# Side-chain changes in an antibody Fv against S-adenosylmethionine decarboxylase

The target was S-adenosylmethionine decarboxylase proenzyme from Chloroflexota.

Target sequence: MNQLEPLGILILKSLGTQILLDLENCNSDILDDIDLIKTILKEAASLSGATIIGETFHKFQPVGVTGVVSIAESHICIHTWPEYSYASVDIFSCGDDFNLETASQIIGERLESTDSFSRVIERGLRDGQSNEDSNK

Starting Fv, numbered sequentially along each chain: VH: EVQLVESGGGLVQPGGSLRLSCAASGFTYEFGPAHWVRQAPGKGLEWVASISDVRLTTSYADSVKGRFTISADTSKNTAYLQMNSLRAEDTAVYYCARRVWVFVREGRNTNLTYWGQGTLVTVSS VL: DIQMTQSPSSLSASVGDRVTITCRASQSIRYNLAWYQQKPGSAPSLLIYSASRLQSGVPSRFSGSRSGTDFTLTISSLQPEDFATYYCQQSFDIERLTFGQGTKVEIK

Structure prediction before any mutation:
């Protein structure tokens, strides 16, 4: 059954989806705790269907944590500013098995954010039906 | 579907003890900050106790400090309120509440508070 | 601690009236305010979250607004089922829930 072609409907596909989280009014003690940040990101990955393949975390002085959890074909990155009760998080997935919404939910909840903003960016847009220029 | 179910209420004499339970189900992540809120007959809502989900930090209203203990069992997605040395003024409907951070793909995220149906605690001779 | 000052404590109104209830936070809580309706014998029911967003299933006659630390719940045309007690609640401080004192809306 061919279904979309008769109408000329343009279907865009992406190579990956990225969620950008700006997390405000987080718990500053959590944001400055590298071990908790590591645990939270790894939990978010695991409960979202990911297999973790690596991790890198760094504690800054006087405060702040940067971390990356590498997932097969994906990643979760975080940078914290405890002095502003703020964290930036990006979650990128190329695969179907990683639930970006679940990972975002866990991170926002566990950092105790009360005011935050998110954006979704589709990366590597491709012409799923070979349309010529309609996706610029 | 999100559900919070309180249990453990009942009739107790002054000086007695009760343990309330709040079982949660239907959340994307089955454990989050838990709260107990009470309402005496004809009165407003009074916050009683809270426990955070990450550090398990507890806090209590002055009226219950030293008598009540909030705790959580994350493996059972259940919060508890141990109430000791009960007094007549502790008579109330006790509600469990959970604050959940709610993700949306585009825009402002927010927190929602979900409530159970309440369990009645009556402290009288 | 964040304190929520709700007013009035009670009001009398007729069906069809416009009703306004206010809540003031003692410090900035940004948009972290919810409005609840409670009828006797029931748990509080969510009406408005994030200061102005209507909960699913809540009639459009309910609305919420924010101006700085002042928050307003408005019922544009009061219906018989709207006679209840209303509470505001801040969600900015997650370590404790703070409520307004409540506003009882009664039939005139």

All structures and outcomes were computed rather than measured.

## VH Y29->R

VH Y29 lay against target I106 and R110 and hydrogen-bonded to R110. Compared with the starting design, Y29->R was predicted to reduce affinity. The pose shifted, the arginine met target E112, and VH V54 left target I30 and L36. A positive charge may have been unwelcome near target R110. The starting Fv remained the working design.

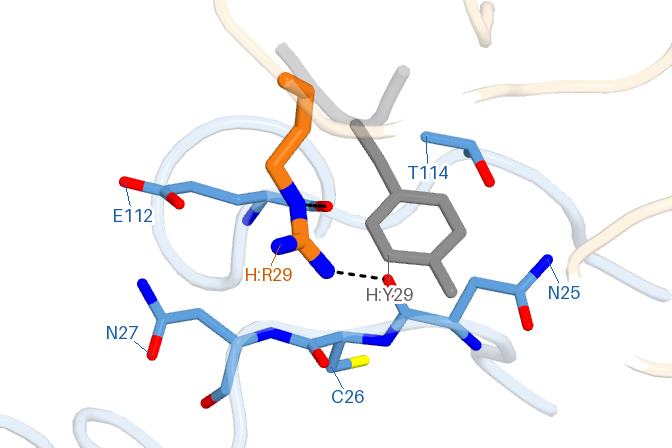
VH Y29->R near target E112 and T114, with the old binder overlaid on the new pose (old side chain gray, new orange, target blue). Dashes in these pictures mark polar contacts in a single prediction; only those that persist from model to model count as bonds in the text.

## VH W101->L and VH N109->Q

VH W101 touched target L23, Q105, G108, E109 and S113, and both it and VH N109 hydrogen-bonded to target S116. The computed call on the pair was far worse. No reliable pose emerged. Leucine probably could not cover the tryptophan's broad footprint, although neither change was tested alone.

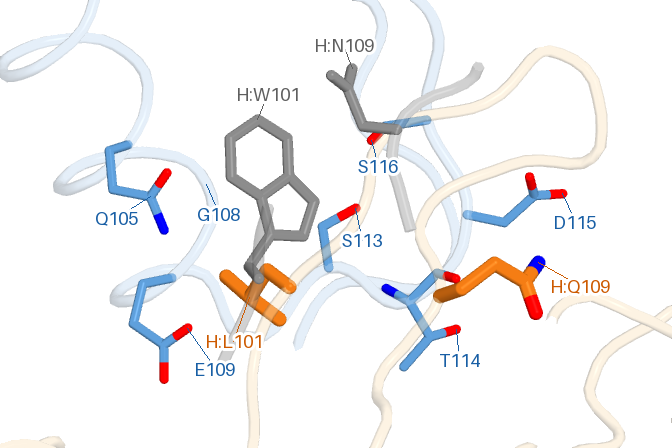
VH W101->L and N109->Q, overlaid on the earlier pose near target Q105, E109 and S116.

## VH R55->D

VH R55 rested on target I30. The prediction for R55->D read as a probable large loss of affinity. The Fv could not be placed with confidence. Repulsion from nearby target D29 and D33 was one possible cause.

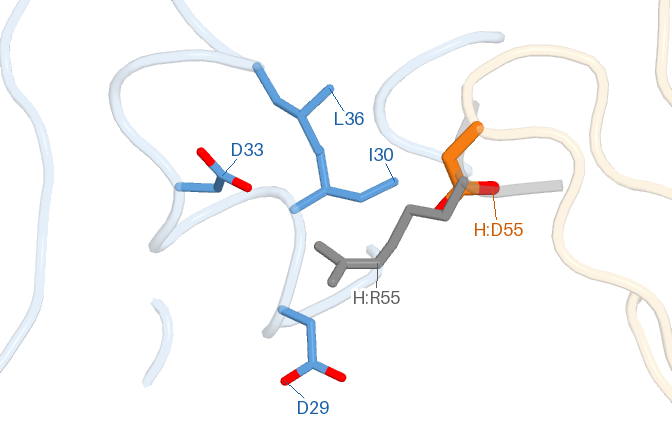
VH R55->D, overlaid on the earlier pose near target D29, I30 and D33.

## VH Y29->F

This change removed the hydroxyl from the tyrosine that contacted target I106 and R110. In the model, it seemed to diminish affinity. The ring touched target Q105, I106 and E109 but no longer R110. Together with the arginine result, this suggested that both ring and hydroxyl were useful.

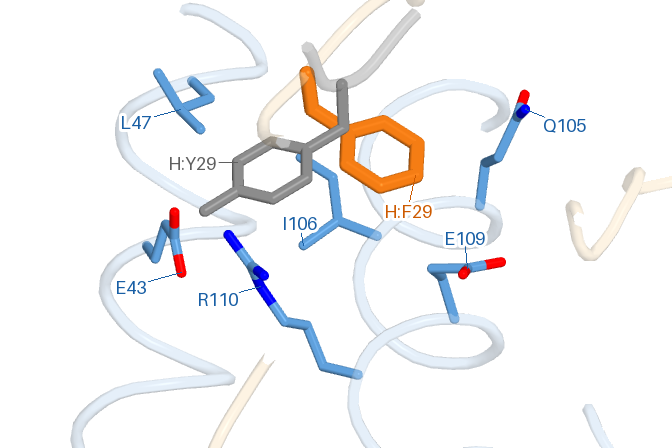
VH Y29->F with target Q105, I106, E109 and R110.

## VH N109->E

VH N109 held target S116 through backbone and side-chain hydrogen bonds. The N109->E form was predicted to perform worse than the working design. Glutamate kept those bonds and added others to target F117 and S118, so the contacts did not explain the loss. Partly burying a charge may have outweighed the gains.

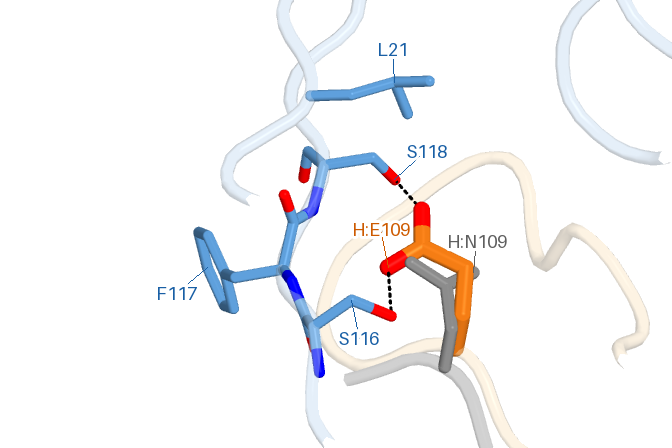
VH N109->E with target S116, F117 and S118.

## VH G107->Y

The backbone of VH G107 hydrogen-bonded to S118 in a target strand. According to the structural model, G107->Y greatly decreased binding. No dependable pose was found. The loop may have needed glycine's small size or its unusual range of backbone angles.

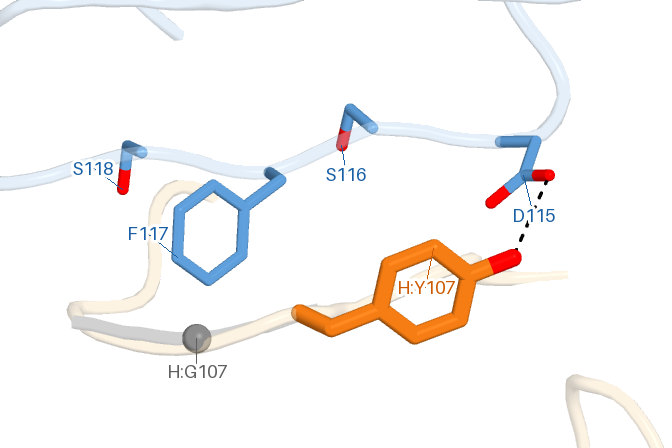
VH G107->Y with target S116, F117 and S118.

## VH F103->H and VH G107->S

VH F103 sat among target I19, L21, E101, S104 and Q105, while VH G107 paired with target S118. Together, the changes were predicted to reduce affinity sharply relative to the working design. The binding geometry became uncertain. A more polar ring, the loss of glycine, or both could have been responsible.

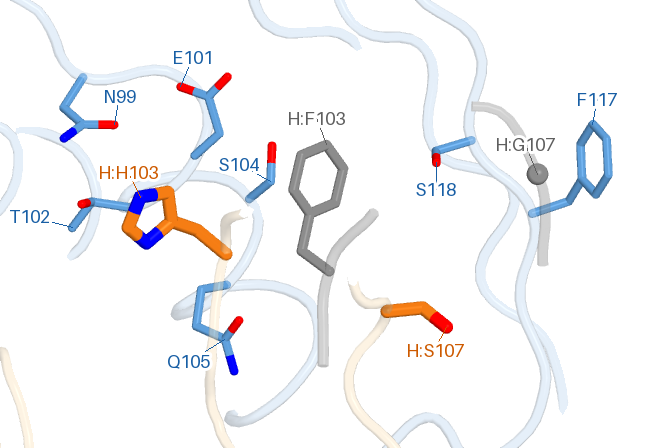
VH F103->H and G107->S, overlaid on the earlier pose near target E101, Q105 and S118.

## VH E106->D

VH E106 touched target R119 and V120 and hydrogen-bonded to the V120 backbone. For E106->D, the computed verdict was better. Aspartate kept that bond and paired its own backbone with that of target S118. VH F103 and N109 also reached S118, although VH R105 and G107 lost bonds to its side chain. The shorter acid probably seated the loop better along the strand. This became the working design.

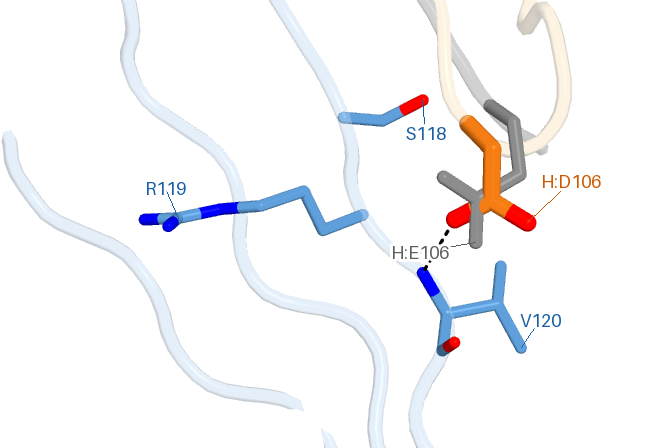
VH E106->D with target S118, R119 and V120.

## VH V54->I

VH V54 contacted target I30, L36 and R110. The model suggested that V54->I probably made no real difference. Isoleucine exchanged target I30 for I40, apparently an even hydrophobic trade. The working design kept valine.

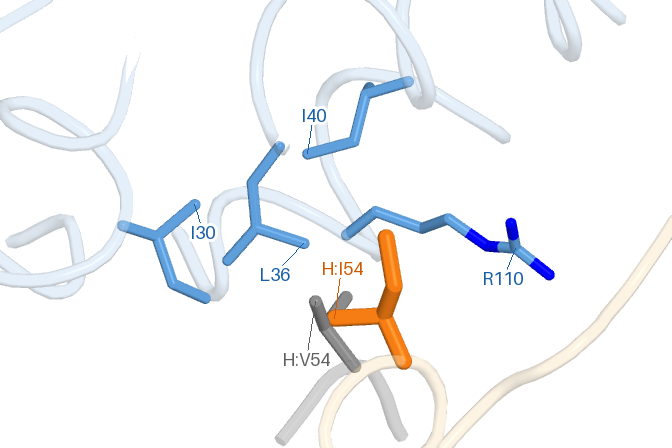
VH V54->I with target I30, L36, I40 and R110.

## VH R99->K and VL Y31->N

VH R99 only grazed target E109, E112, S113 and T114, and VL Y31 made no lasting target contact. In the prediction, this form performed far worse than the working design. Neither new residue engaged the target appreciably, and VH Y29 lost target I106 and E109. Either original residue might have supported the loops indirectly.

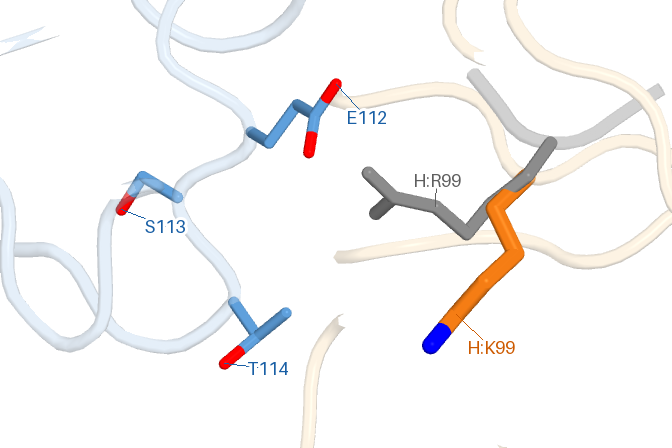
VH R99->K with target E112, S113 and T114.

## VH P33->Y and VL F92->Y

VH P33 brushed target E109, and VL F92 lay against target N25. In the structural model, the paired changes increased binding. VH Y33 reached target E112, while VL Y92 added hydrogen bonds to N25. Either the added packing or the polar contacts could have helped. Both changes entered the working design.

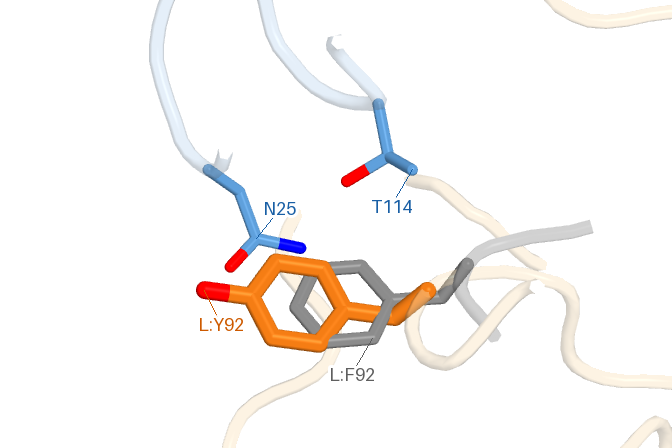
VL F92->Y with target N25 and T114.

## VH G107->P

VH G107 still paired with the backbone of target S118. G107->P was predicted to reduce affinity far below that of the working design. The model settled on no convincing pose. Proline lacks a backbone NH and restricts backbone angles, so the result again suggested a need for a small, flexible residue.

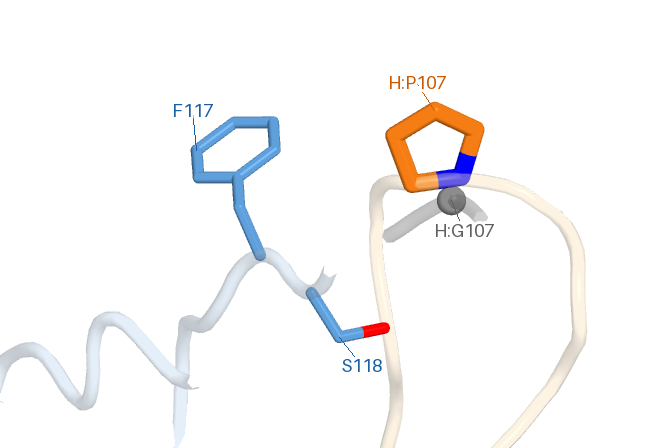
VH G107->P with target F117 and S118.

## VH F103->R

VH F103 bridged target strand residues I19, L21 and S118 and helix residues E101, S104 and Q105. The computed call on F103->R was far worse. Arginine formed a salt bridge with E101 and a hydrogen bond to S104, but VH D106 lost its backbone pairing with S118. The new bonds probably could not repay the cost of placing a charge against hydrophobic I19 and L21.

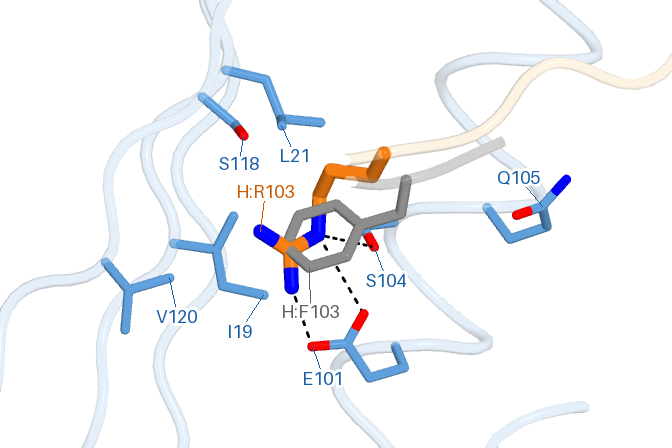
VH F103->R with target I19, L21, E101 and S104.

## VH Y33->R

VH Y33 leaned on target E112. Y33->R seemed to enhance predicted affinity. Arginine only skimmed target E109 and E112, so direct contacts offered little explanation. Longer-range attraction to those acids may have helped, as may a new contact between VL Y92 and target T114. The change was carried forward.

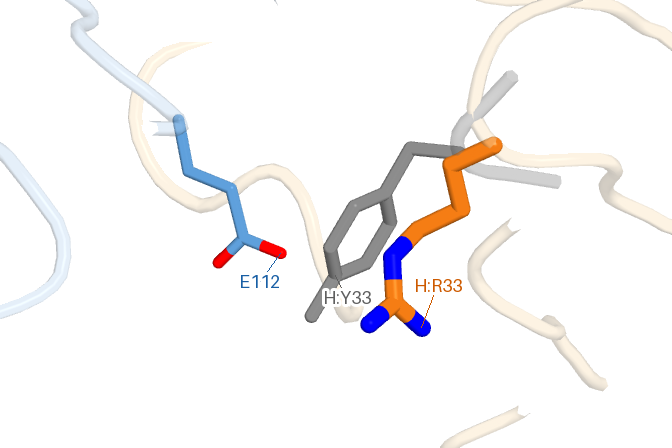
VH Y33->R with target E112.

## VH D106->F

VH D106 hydrogen-bonded to the backbones of target S118 and V120 and also rested against V120. The prediction for D106->F pointed to a probable large loss of affinity. Phenylalanine still touched V120 but made neither bond, suggesting that hydrophobic bulk could not replace polar anchoring to the strand.

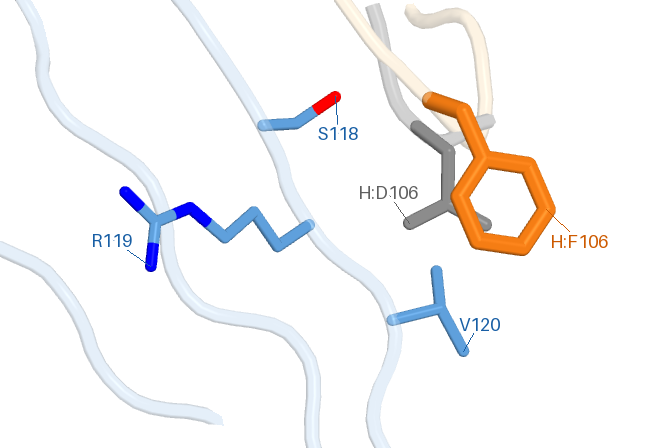
VH D106->F with target S118, R119 and V120.

## VH D106->Y

Tyrosine next replaced the same aspartate at target S118 and V120. The D106->Y form was predicted to perform far worse than the working design. Tyrosine retained only the packing against V120. Its hydroxyl probably lay too far out to stand in for the short carboxylate.

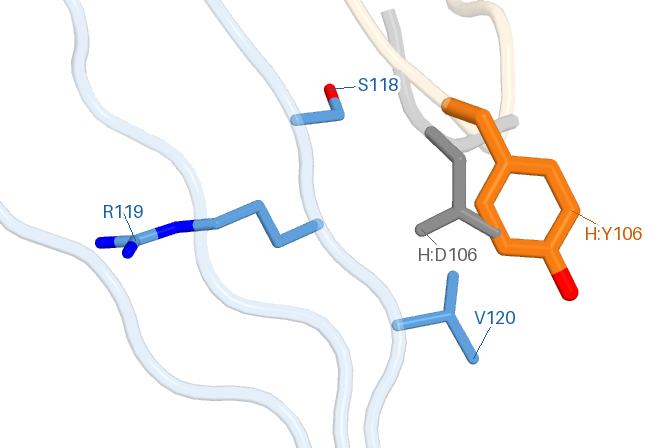
VH D106->Y with target S118, R119 and V120.

## Final design

The best design carried VH P33->R (by way of tyrosine), VH E106->D and VL F92->Y. It was predicted to bind far better than the starting Fv, with a confidently modelled interface.

Final sequence: VH: EVQLVESGGGLVQPGGSLRLSCAASGFTYEFGRAHWVRQAPGKGLEWVASISDVRLTTSYADSVKGRFTISADTSKNTAYLQMNSLRAEDTAVYYCARRVWVFVRDGRNTNLTYWGQGTLVTVSS VL: DIQMTQSPSSLSASVGDRVTITCRASQSIRYNLAWYQQKPGSAPSLLIYSASRLQSGVPSRFSGSRSGTDFTLTISSLQPEDFATYYCQQSYDIERLTFGQGTKVEIK

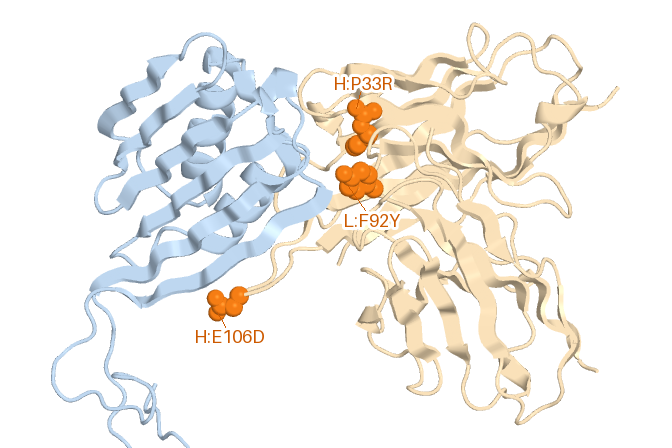
The final complex, with the target pale blue, the binder pale orange and side chains that differ from the start as orange spheres.

## What the predictions favored

The third VH binding loop carried most of the interface. The predictions favored large aromatics there, with VH W101 against the target helix and VH F103 reaching hydrophobic target I19 and L21, although W101 was changed only in a pair. Along the target strand from S116 to V120, they favored compact hydrogen-bonding residues: aspartate at VH 106, glycine at VH 107 and neutral asparagine at VH 109.

Around this core, they favored tyrosine at VH 29, arginine at VH 33 and 55, and valine or isoleucine at VH 54. Tyrosine at VL 92, beside target N25, and retention of VH R99 and VL Y31 were supported only by paired changes.

The predictions disfavored aromatics at VH 106, replacement of VH G107, a positive charge at VH 103, and acids at VH 55 or 109. Extra polar contacts did not by themselves improve predicted binding.